Designing a minibinder against a bacterial oxidoreductase

The binder covers a patch of a bacterial oxidoreductase made up of a β-strand and the helices and loops around it. In the starting design, the first strand of the 63-residue binder pairs with that target strand, while the binder's helix lies against a neighbouring target helix.

Target sequence: MTHVRKHFGRIDAACDNAGWQPPFAFIAEASSEDFDRVHAINLRGVWLCMKYQVRQMLRQGGGGTIVNCSSMGAINGVAGRTSYCSTKHGVIGMTKSAALEYASRGIRINAVLPGVIDTPMVSSMLTSEAEVLNVLIDQVPIKRLGRAEEITQAVLWLCSNASSFVVGHSLVVDGGITIQ

Starting binder: KYVYNFVFVATNEWSLKLAFALVKLLRKNFPDSTFEVFLFKDDDDDDGSYYIIIRFIRDDDDD

Predicted starting complex, target first:
Amino acid sequence: MTHVRKHFGRIDAACDNAGWQPPFAFIAEASSEDFDRVHAINLRGVWLCMKYQVRQMLRQGGGGTIVNCSSMGAINGVAGRTSYCSTKHGVIGMTKSAALEYASRGIRINAVLPGVIDTPMVSSMLTSEAEVLNVLIDQVPIKRLGRAEEITQAVLWLCSNASSFVVGHSLVVDGGITIQ
Amino acid sequence: KYVYNFVFVATNEWSLKLAFALVKLLRKNFPDSTFEVFLFKDDDDDDGSYYIIIRFIRDDDDD
């Protein structure tokens, strides 16, 4: 964040999309090293980003917007993903707390919670592992994967004046998977 | 009119794909603006974060 301040002098909006997912492991077999690493990246990393982004916005005046990228794993449990889900739930808590602190200063902080999105790795499964991918898609009520654009539309809306009364919100964009 | 800086923090290929999708959407919403896009690796951050800065001119009446 110091590098951004030095080169550009201001931040009007930020999207914190830091994330790492450890290998699948049930809690009895889960690695403490992986636990520490995922918390350093997904939780502490986002906390630090918000800290410096807010400092810069306060210094420059005029408010700002922050969107933290969490996950459907922030509101659901996922077997084999205890440390990952811990960090994504924690991002929701940090978002709410920081949002309350700076709303009166014109800084809005919200989170976006993506479901299962079409990525390069998922696209390759369409050509080589279609049966596994079809099982995954069947779990999604809308019966398709989300597109990256569907997440960025939500981010842009949360950063725009159209959402000026939205503060500390966890916006789920998941094709219905978490409301079942 | 003012210069608007959108900072996107990314740590993986999915994050970068999302950042470039946002650039595309911003160009669509502000077609008369000049856009500058910068990519940095933050040497002060051990998690390997990248910063994508999208700078563009925004009118006061834009959303």
């Amino acid at each position: 964040m110091t590098h951004v301040r030095k080169h550009f002098g201001r931040i009007d909006a930020a999207c914190d999309n830091a994330g790492w997912q450890p290998p699948f492991a049930f809690i009895a077999e889960a690695s403490s090293e992986d636990f520490d690493r995922v918390h350093a990246i997904n939780l502490r990393g986002v906390w630090l980003c918000m800290k410096y982004q807010v400092r810069q916005m306060l210094r420059q005046g005029g408010g700002g917007t922050i969107v933290n990228c969490s996950s459907m794993g922030a509101i659901n449990g996922v077997a084999g993903r205890t440390s990952y889900c811990s960090t994504k739930h924690g991002v929701i808590g940090m978002t709410k707390s920081a949002a309350l602190e700076y709303a009166s200063r014109g800084i809005r902080i919200n989170a976006v919670l993506p479901g299962v999105i079409d990525t390069p790795m998922v696209s390759s499964m369409l050509t080589s592992e279609a049966e596994v991918l079809n099982v995954l898609i069947d779990q999604v009520p809308i019966k398709r994967l989300g597109r990256a654009e569907e997440i960025t539309q939500a981010v842009l809306w949360l950063c725009s004046n159209a959402s000026s009364f939205v503060v500390g919100h966890s916006l789920v964009v998941d094709g219905g998977i978490t409301i079942q | 009119k003012y210069v608007y800086n959108f900072v996107f923090v990314a740590t993986n290929e999915w994050s970068l794909k999302l950042a470039f999708a946002l650039v595309k959407l911003l160009r669509k919403n502000f077609p008369d603006s000049t856009f500058e896009v910068f990519l940095f690796k933050d040497d002060d951050d051990d998690d390997g974060s990248y910063y994508i800065i999208i700078r563009f001119i925004r009118d006061d009446d834009d959303d």

All structures and binding effects described here are computed, and none has been measured. Each variant is made from the best design so far, called the reference, and compared with it. Mutations are always in the binder.

1. Q: What does V3Y/L18Y do? V3, on the binder's first strand, only grazes target R10 and D12, while L18, in its helix, packs against target A148, I151 and T152. A: The pair is predicted to impair binding. Y3 remains peripheral. Y18 keeps the leucine's partners and adds target I117, but binder W14 loses I117 and A148. The larger ring may crowd its neighbour, although the two mutations cannot be judged separately.

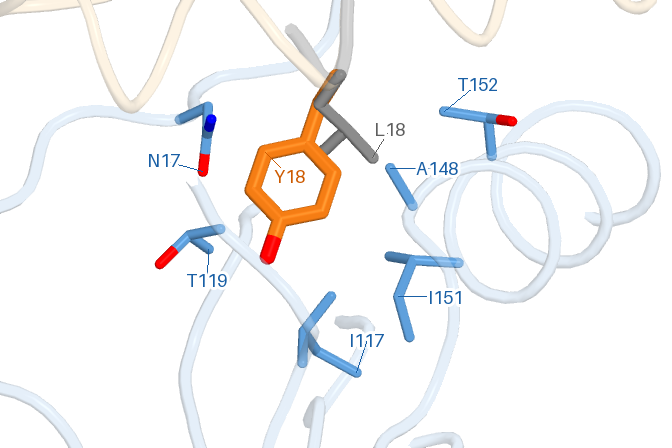
L18Y beside target I117, A148, I151 and T152, with the old side chain in gray, the new one in orange and target residues in blue. Dashes in these pictures mark polar contacts in a single prediction; the text goes by what most predictions agree on, which may be fewer bonds.

2. Q: How does L18I/L25F fare? Both leucines face the target helix, L18 at A148, I151 and T152, and L25 at Q153 and L156. A: It comes out behind in the prediction. F25 keeps the same partners, but I18 holds only target A148, and binder W14 again loses I117 and A148. Isoleucine branches close to the backbone and may lack the reach this spot needs.

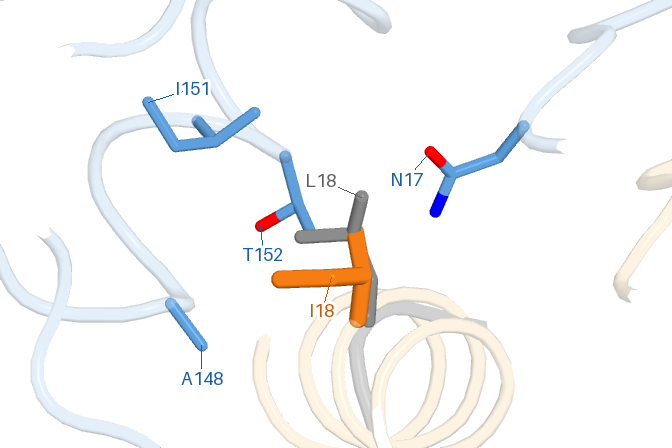
L18I with target N17, A148, I151 and T152.

3. Q: What follows from Y4Q/I53F? Binder Y4 rests on target D12 and A13, and I53, on the binder's third strand, meets target V4 and F8. A: The modelled interaction gets weaker. The binder cannot be placed reliably, so there are no new contacts to read. Losing the tyrosine ring or adding bulk at position 53 could be responsible.

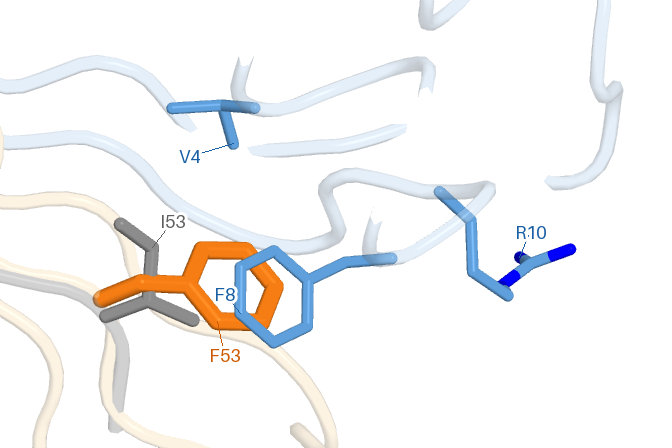
I53F with target V4, F8 and R10.

4. Q: And F8Y/L25P? Binder F8 lies against target C15 and N17, and binder L25 against target Q153 and L156. A: This variant is predicted to weaken binding, and its position on the target is uncertain. Proline lacks the backbone NH needed within a helix, which makes it a plausible cause, but the added hydroxyl at position 8 may also matter.

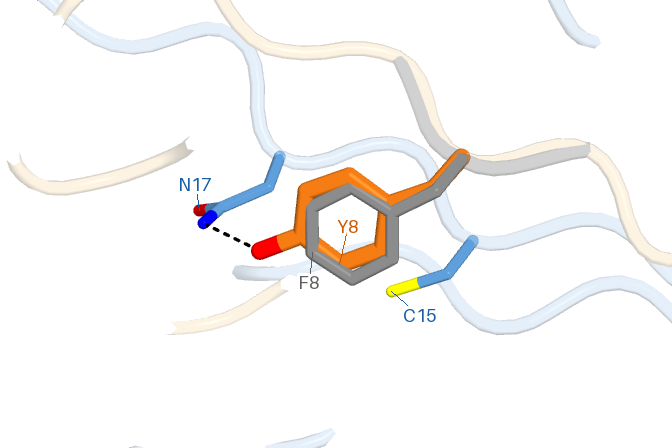
F8Y with target C15 and N17.

5. Q: What happens with F6Y/F8L? On the binder's first strand, F6 touches target A13, C15 and C159, and F8 touches target C15 and N17. A: The mutations are predicted to diminish binding. Y6 trades target C15 for L156, and L8 keeps C15 but loses N17. A hydroxyl in a largely nonpolar spot and a smaller side chain next to it may together fit the target strand less closely.

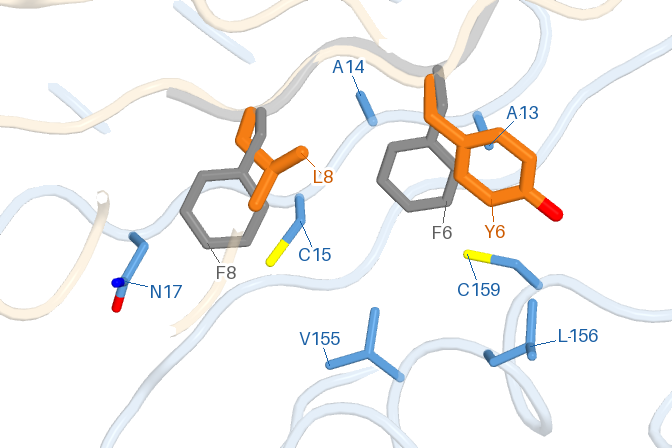
F6Y/F8L with target A13, C15, N17, L156 and C159.

6. Q: How does S15K/L22N affect the complex? In the binder's helix, S15 hydrogen-bonds to the backbone and side chain of target N17, and L22 packs against target T152. A: It comes out far behind in the prediction, with no dependable binding position. Lysine is probably too long to copy serine's close hydrogen bonds, and asparagine puts a polar group where leucine supplied nonpolar packing. Either could contribute.

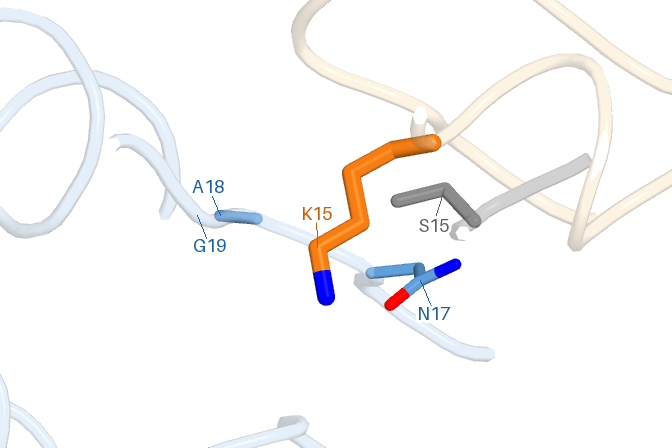
S15K with target N17, A18 and G19.

7. Q: What does A21V do on its own? This alanine in the binder's helix touches target A148. A: Valine is predicted to impair binding. It keeps target A148 and adds E149 and T152, but binder L18 loses target I151. The branched side chain may hold the helices slightly apart, so touching more residues need not mean a better fit.

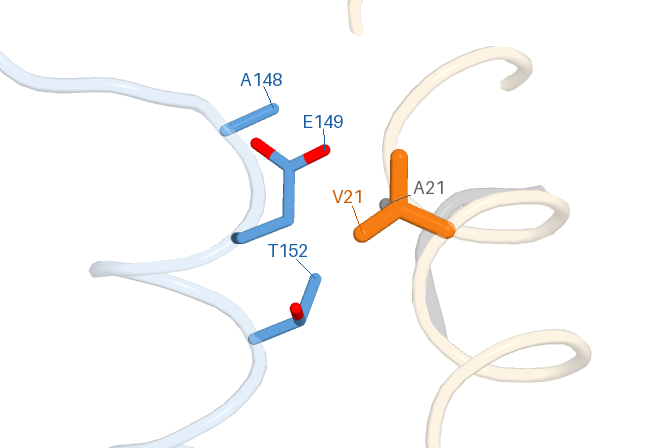
A21V with target A148, E149 and T152.

8. Q: What comes of S15F/I53Q? Binder S15 hydrogen-bonds to target N17, and binder I53 packs against target V4 and F8. A: The modelled interaction gets weaker, and the binder's placement is unclear. Phenylalanine is bulky and cannot make serine's side-chain hydrogen bonds, while glutamine is polar where the partners are hydrophobic. Both are possible explanations.

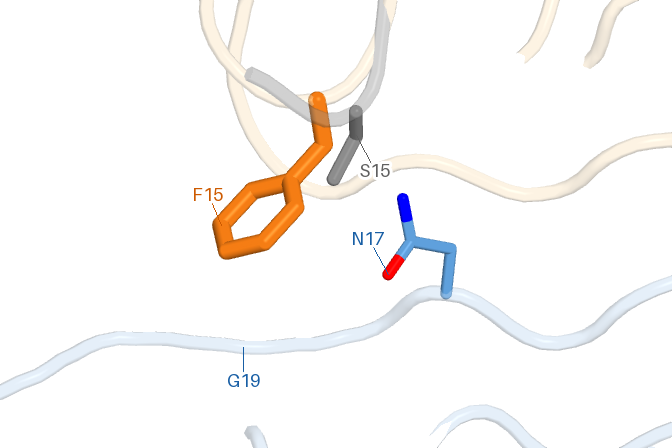
S15F with target N17 and G19.

9. Q: Does L26G/F40L change the picture? L26, in the binder's helix, touches target L156, and F40, on its second strand, touches target H3 and F8. A: The pair is predicted to weaken binding, and no trustworthy arrangement emerges. Glycine removes the side chain that met target L156 and tends to destabilize helices, though a share for F40L cannot be excluded.

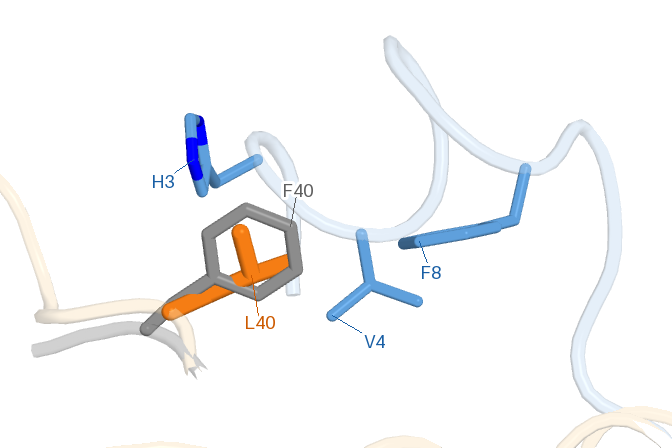
F40L with target H3, V4 and F8.

10. Q: What about L26S alone, which replaces the binder leucine resting on target L156? A: Serine comes out behind in the prediction, again without a reliable placement. Here position 26 is the only change. A large nonpolar side chain seems to be needed, whether to cover target L156 or to support the binder's own fold.

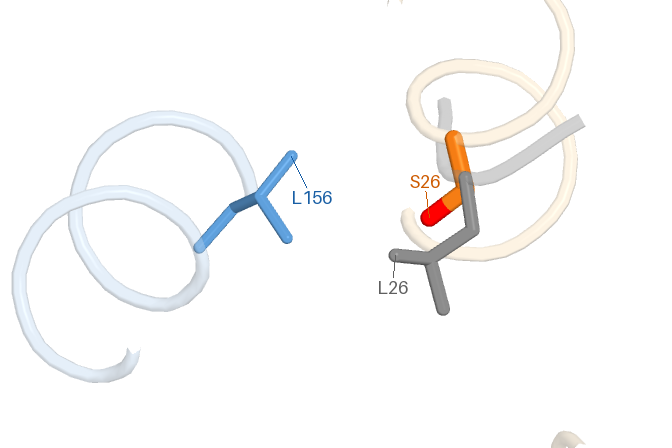
L26S with target L156.

11. Q: What is the effect of Y51F? This tyrosine on the binder's third strand packs against target M1 and V4. A: Removing its hydroxyl is predicted to diminish binding. F51 only brushes target M1 and no longer packs on V4. The hydroxyl may help position the ring, although the contacts show no hydrogen bond from it to the target.

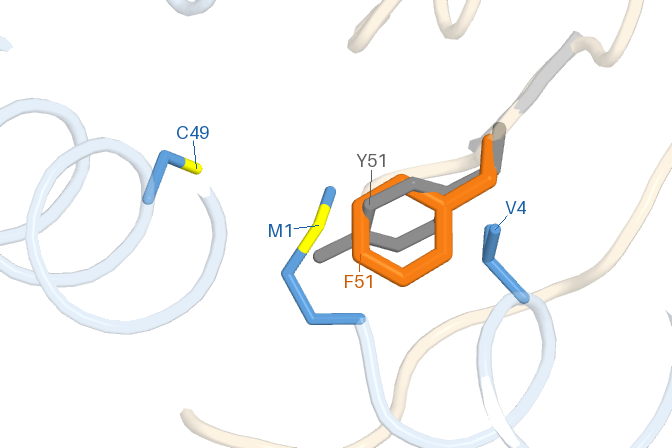
Y51F with target M1, V4 and C49.

12. Q: How does D47Y turn out? D47 sits in a binder loop and makes only glancing contact with target I41. A: It is predicted to improve binding, and this variant becomes the reference. Y47 packs against target A40 and I41, a nonpolar patch that probably suits a ring better than a short, charged side chain. The gain comes even though binder W14 loses target A148 and binder R55 loses target F8.

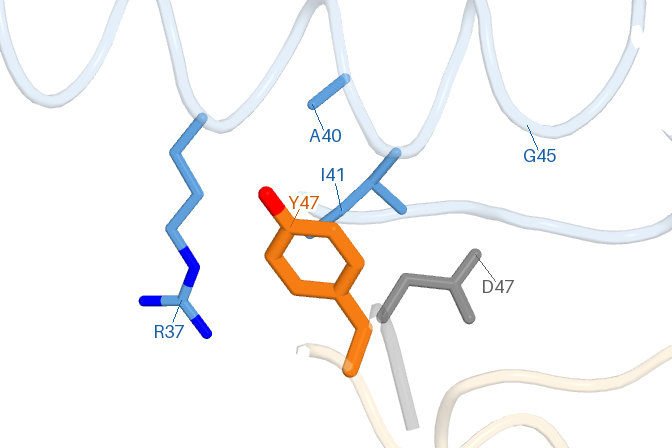
D47Y with target R37, A40, I41 and G45.

13. Q: What does K17Y/L26Q do to the new reference? Binder K17 hydrogen-bonds to the backbone of target D118 and touches A148, while binder L26 rests on target L156. A: The modelled interaction gets much weaker. Y17 packs against target T119, P120 and A148 but loses the hydrogen bond. Q26 still touches target L156, now with a polar side chain. That fits the preference for leucine suggested by L26S, but both mutations may play a part.

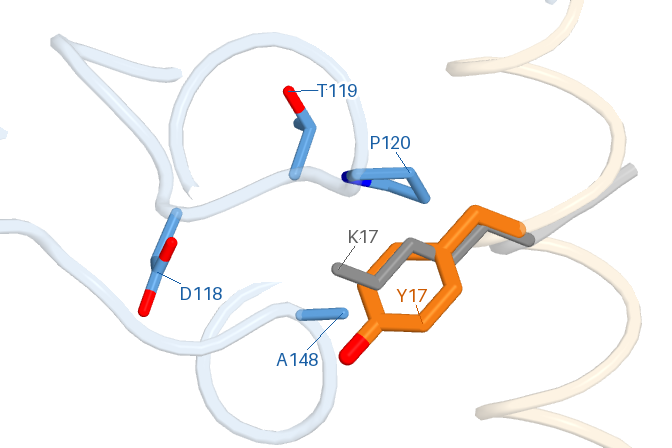
K17Y with target D118, T119, P120 and A148.

14. Q: Where does V7M/F40I lead? Binder V7 touches target I11 and pairs through its backbone with A13 and C15, while binder F40 touches target H3 and F8. A: The variant comes out ahead in the prediction, and both mutations are carried forward. M7 keeps the strand pairing and target I11, and also reaches V4, A14 and Q53. I40 holds only target F8. Methionine's long, flexible side chain may fill space that valine left open, but it is not tested alone.

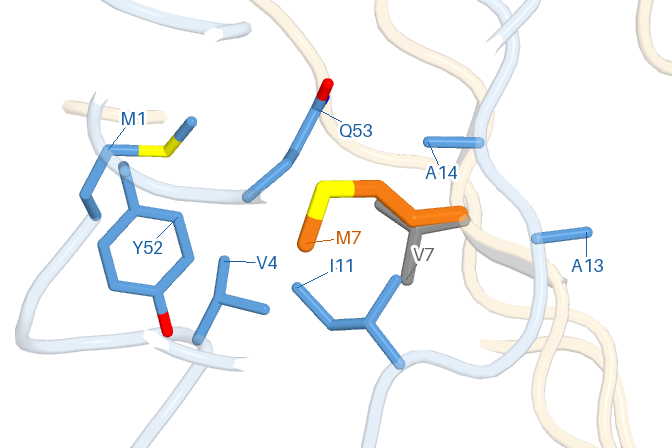
V7M with target V4, I11, A13, A14 and Q53.

15. Q: What happens with W14E/I40E? In the reference, W14 of the binder's helix packs against target I117, T119 and A148, and binder I40 against target F8. A: The pair is predicted to strengthen binding and joins the reference. E14 touches only target T119, and E40 makes no lasting target contact. Elsewhere, binder T11 gains target I41, and S15 gains a backbone hydrogen bond to target N17. The mutated residues' own contacts do not explain the result, though removing the tryptophan may let the nearby backbone settle.

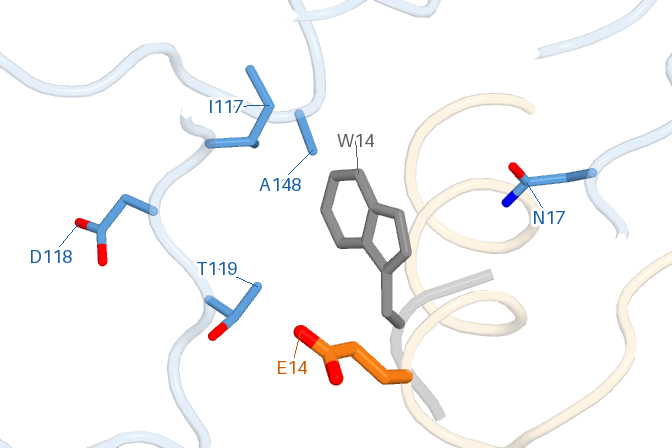
W14E with target N17, I117, T119 and A148.

16. Q: How does A21S/Y47W compare? Binder A21 touches target A148, and binder Y47 covers target A40 and I41. A: Predicted binding is essentially unchanged, so the reference stays. S21 keeps target A148 and hydrogen-bonds to T152. W47 keeps target I41 and exchanges A40 for G45, while binder E40 picks up target K6. Both mutations may be tolerated, or their effects may cancel.

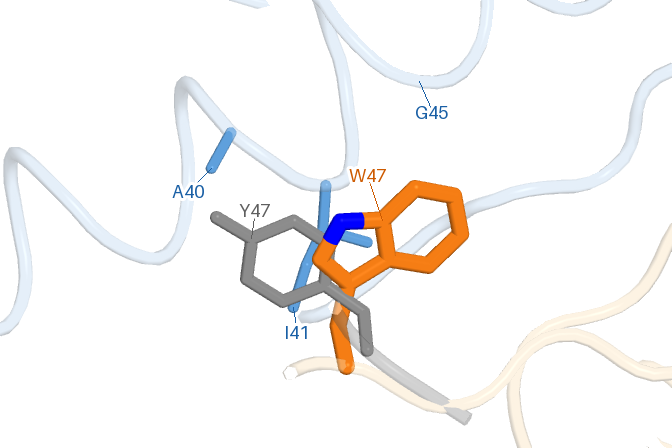
Y47W with target A40, I41 and G45.

The best design overall is variant 15, which differs from the start by V7M/W14E/F40E/D47Y. It is predicted to bind far better than the starting design, and its interface is modelled with confidence.

Final binder: KYVYNFMFVATNEESLKLAFALVKLLRKNFPDSTFEVFLEKDDDDDYGSYYIIIRFIRDDDDD

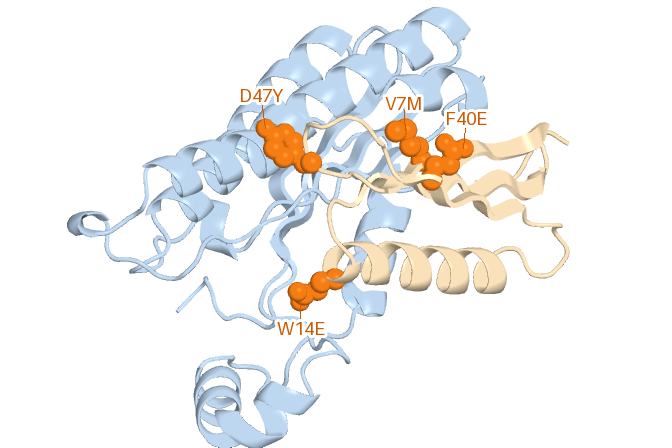
The final complex, with the target in pale blue, the binder in pale orange and the side chains that differ from the start as orange spheres.

What does this target want from a binder? The predictions favor a strand whose backbone, at binder positions 5, 7 and 9, pairs with the target from D12 to N17. The best design keeps aromatic side chains at positions 4, 6 and 8 and has a long, nonpolar methionine at 7, reaching target F8, I11 and Q53. In the binder's helix, the predictions favor leucines at 18, 22, 25 and 26 along the target face from A148 to L156, a small residue at 21, serine at 15 beside target N17, and lysine at 17. They also favor an aromatic ring at 47 over target I41, tyrosine at 51, and isoleucine at 53 against target F8. Positions 14 and 40 accept glutamate when changed together, so not every hydrophobic contact is worth keeping.

The clearest things to avoid, each predicted from a single mutation, are valine at 21, serine at 26, phenylalanine at 51 and aspartate in place of tyrosine at 47. Paired mutations also argue, less directly, against large residues at 15, reshaping the leucine at 18, and putting polar or helix-breaking residues on the binder's leucine face.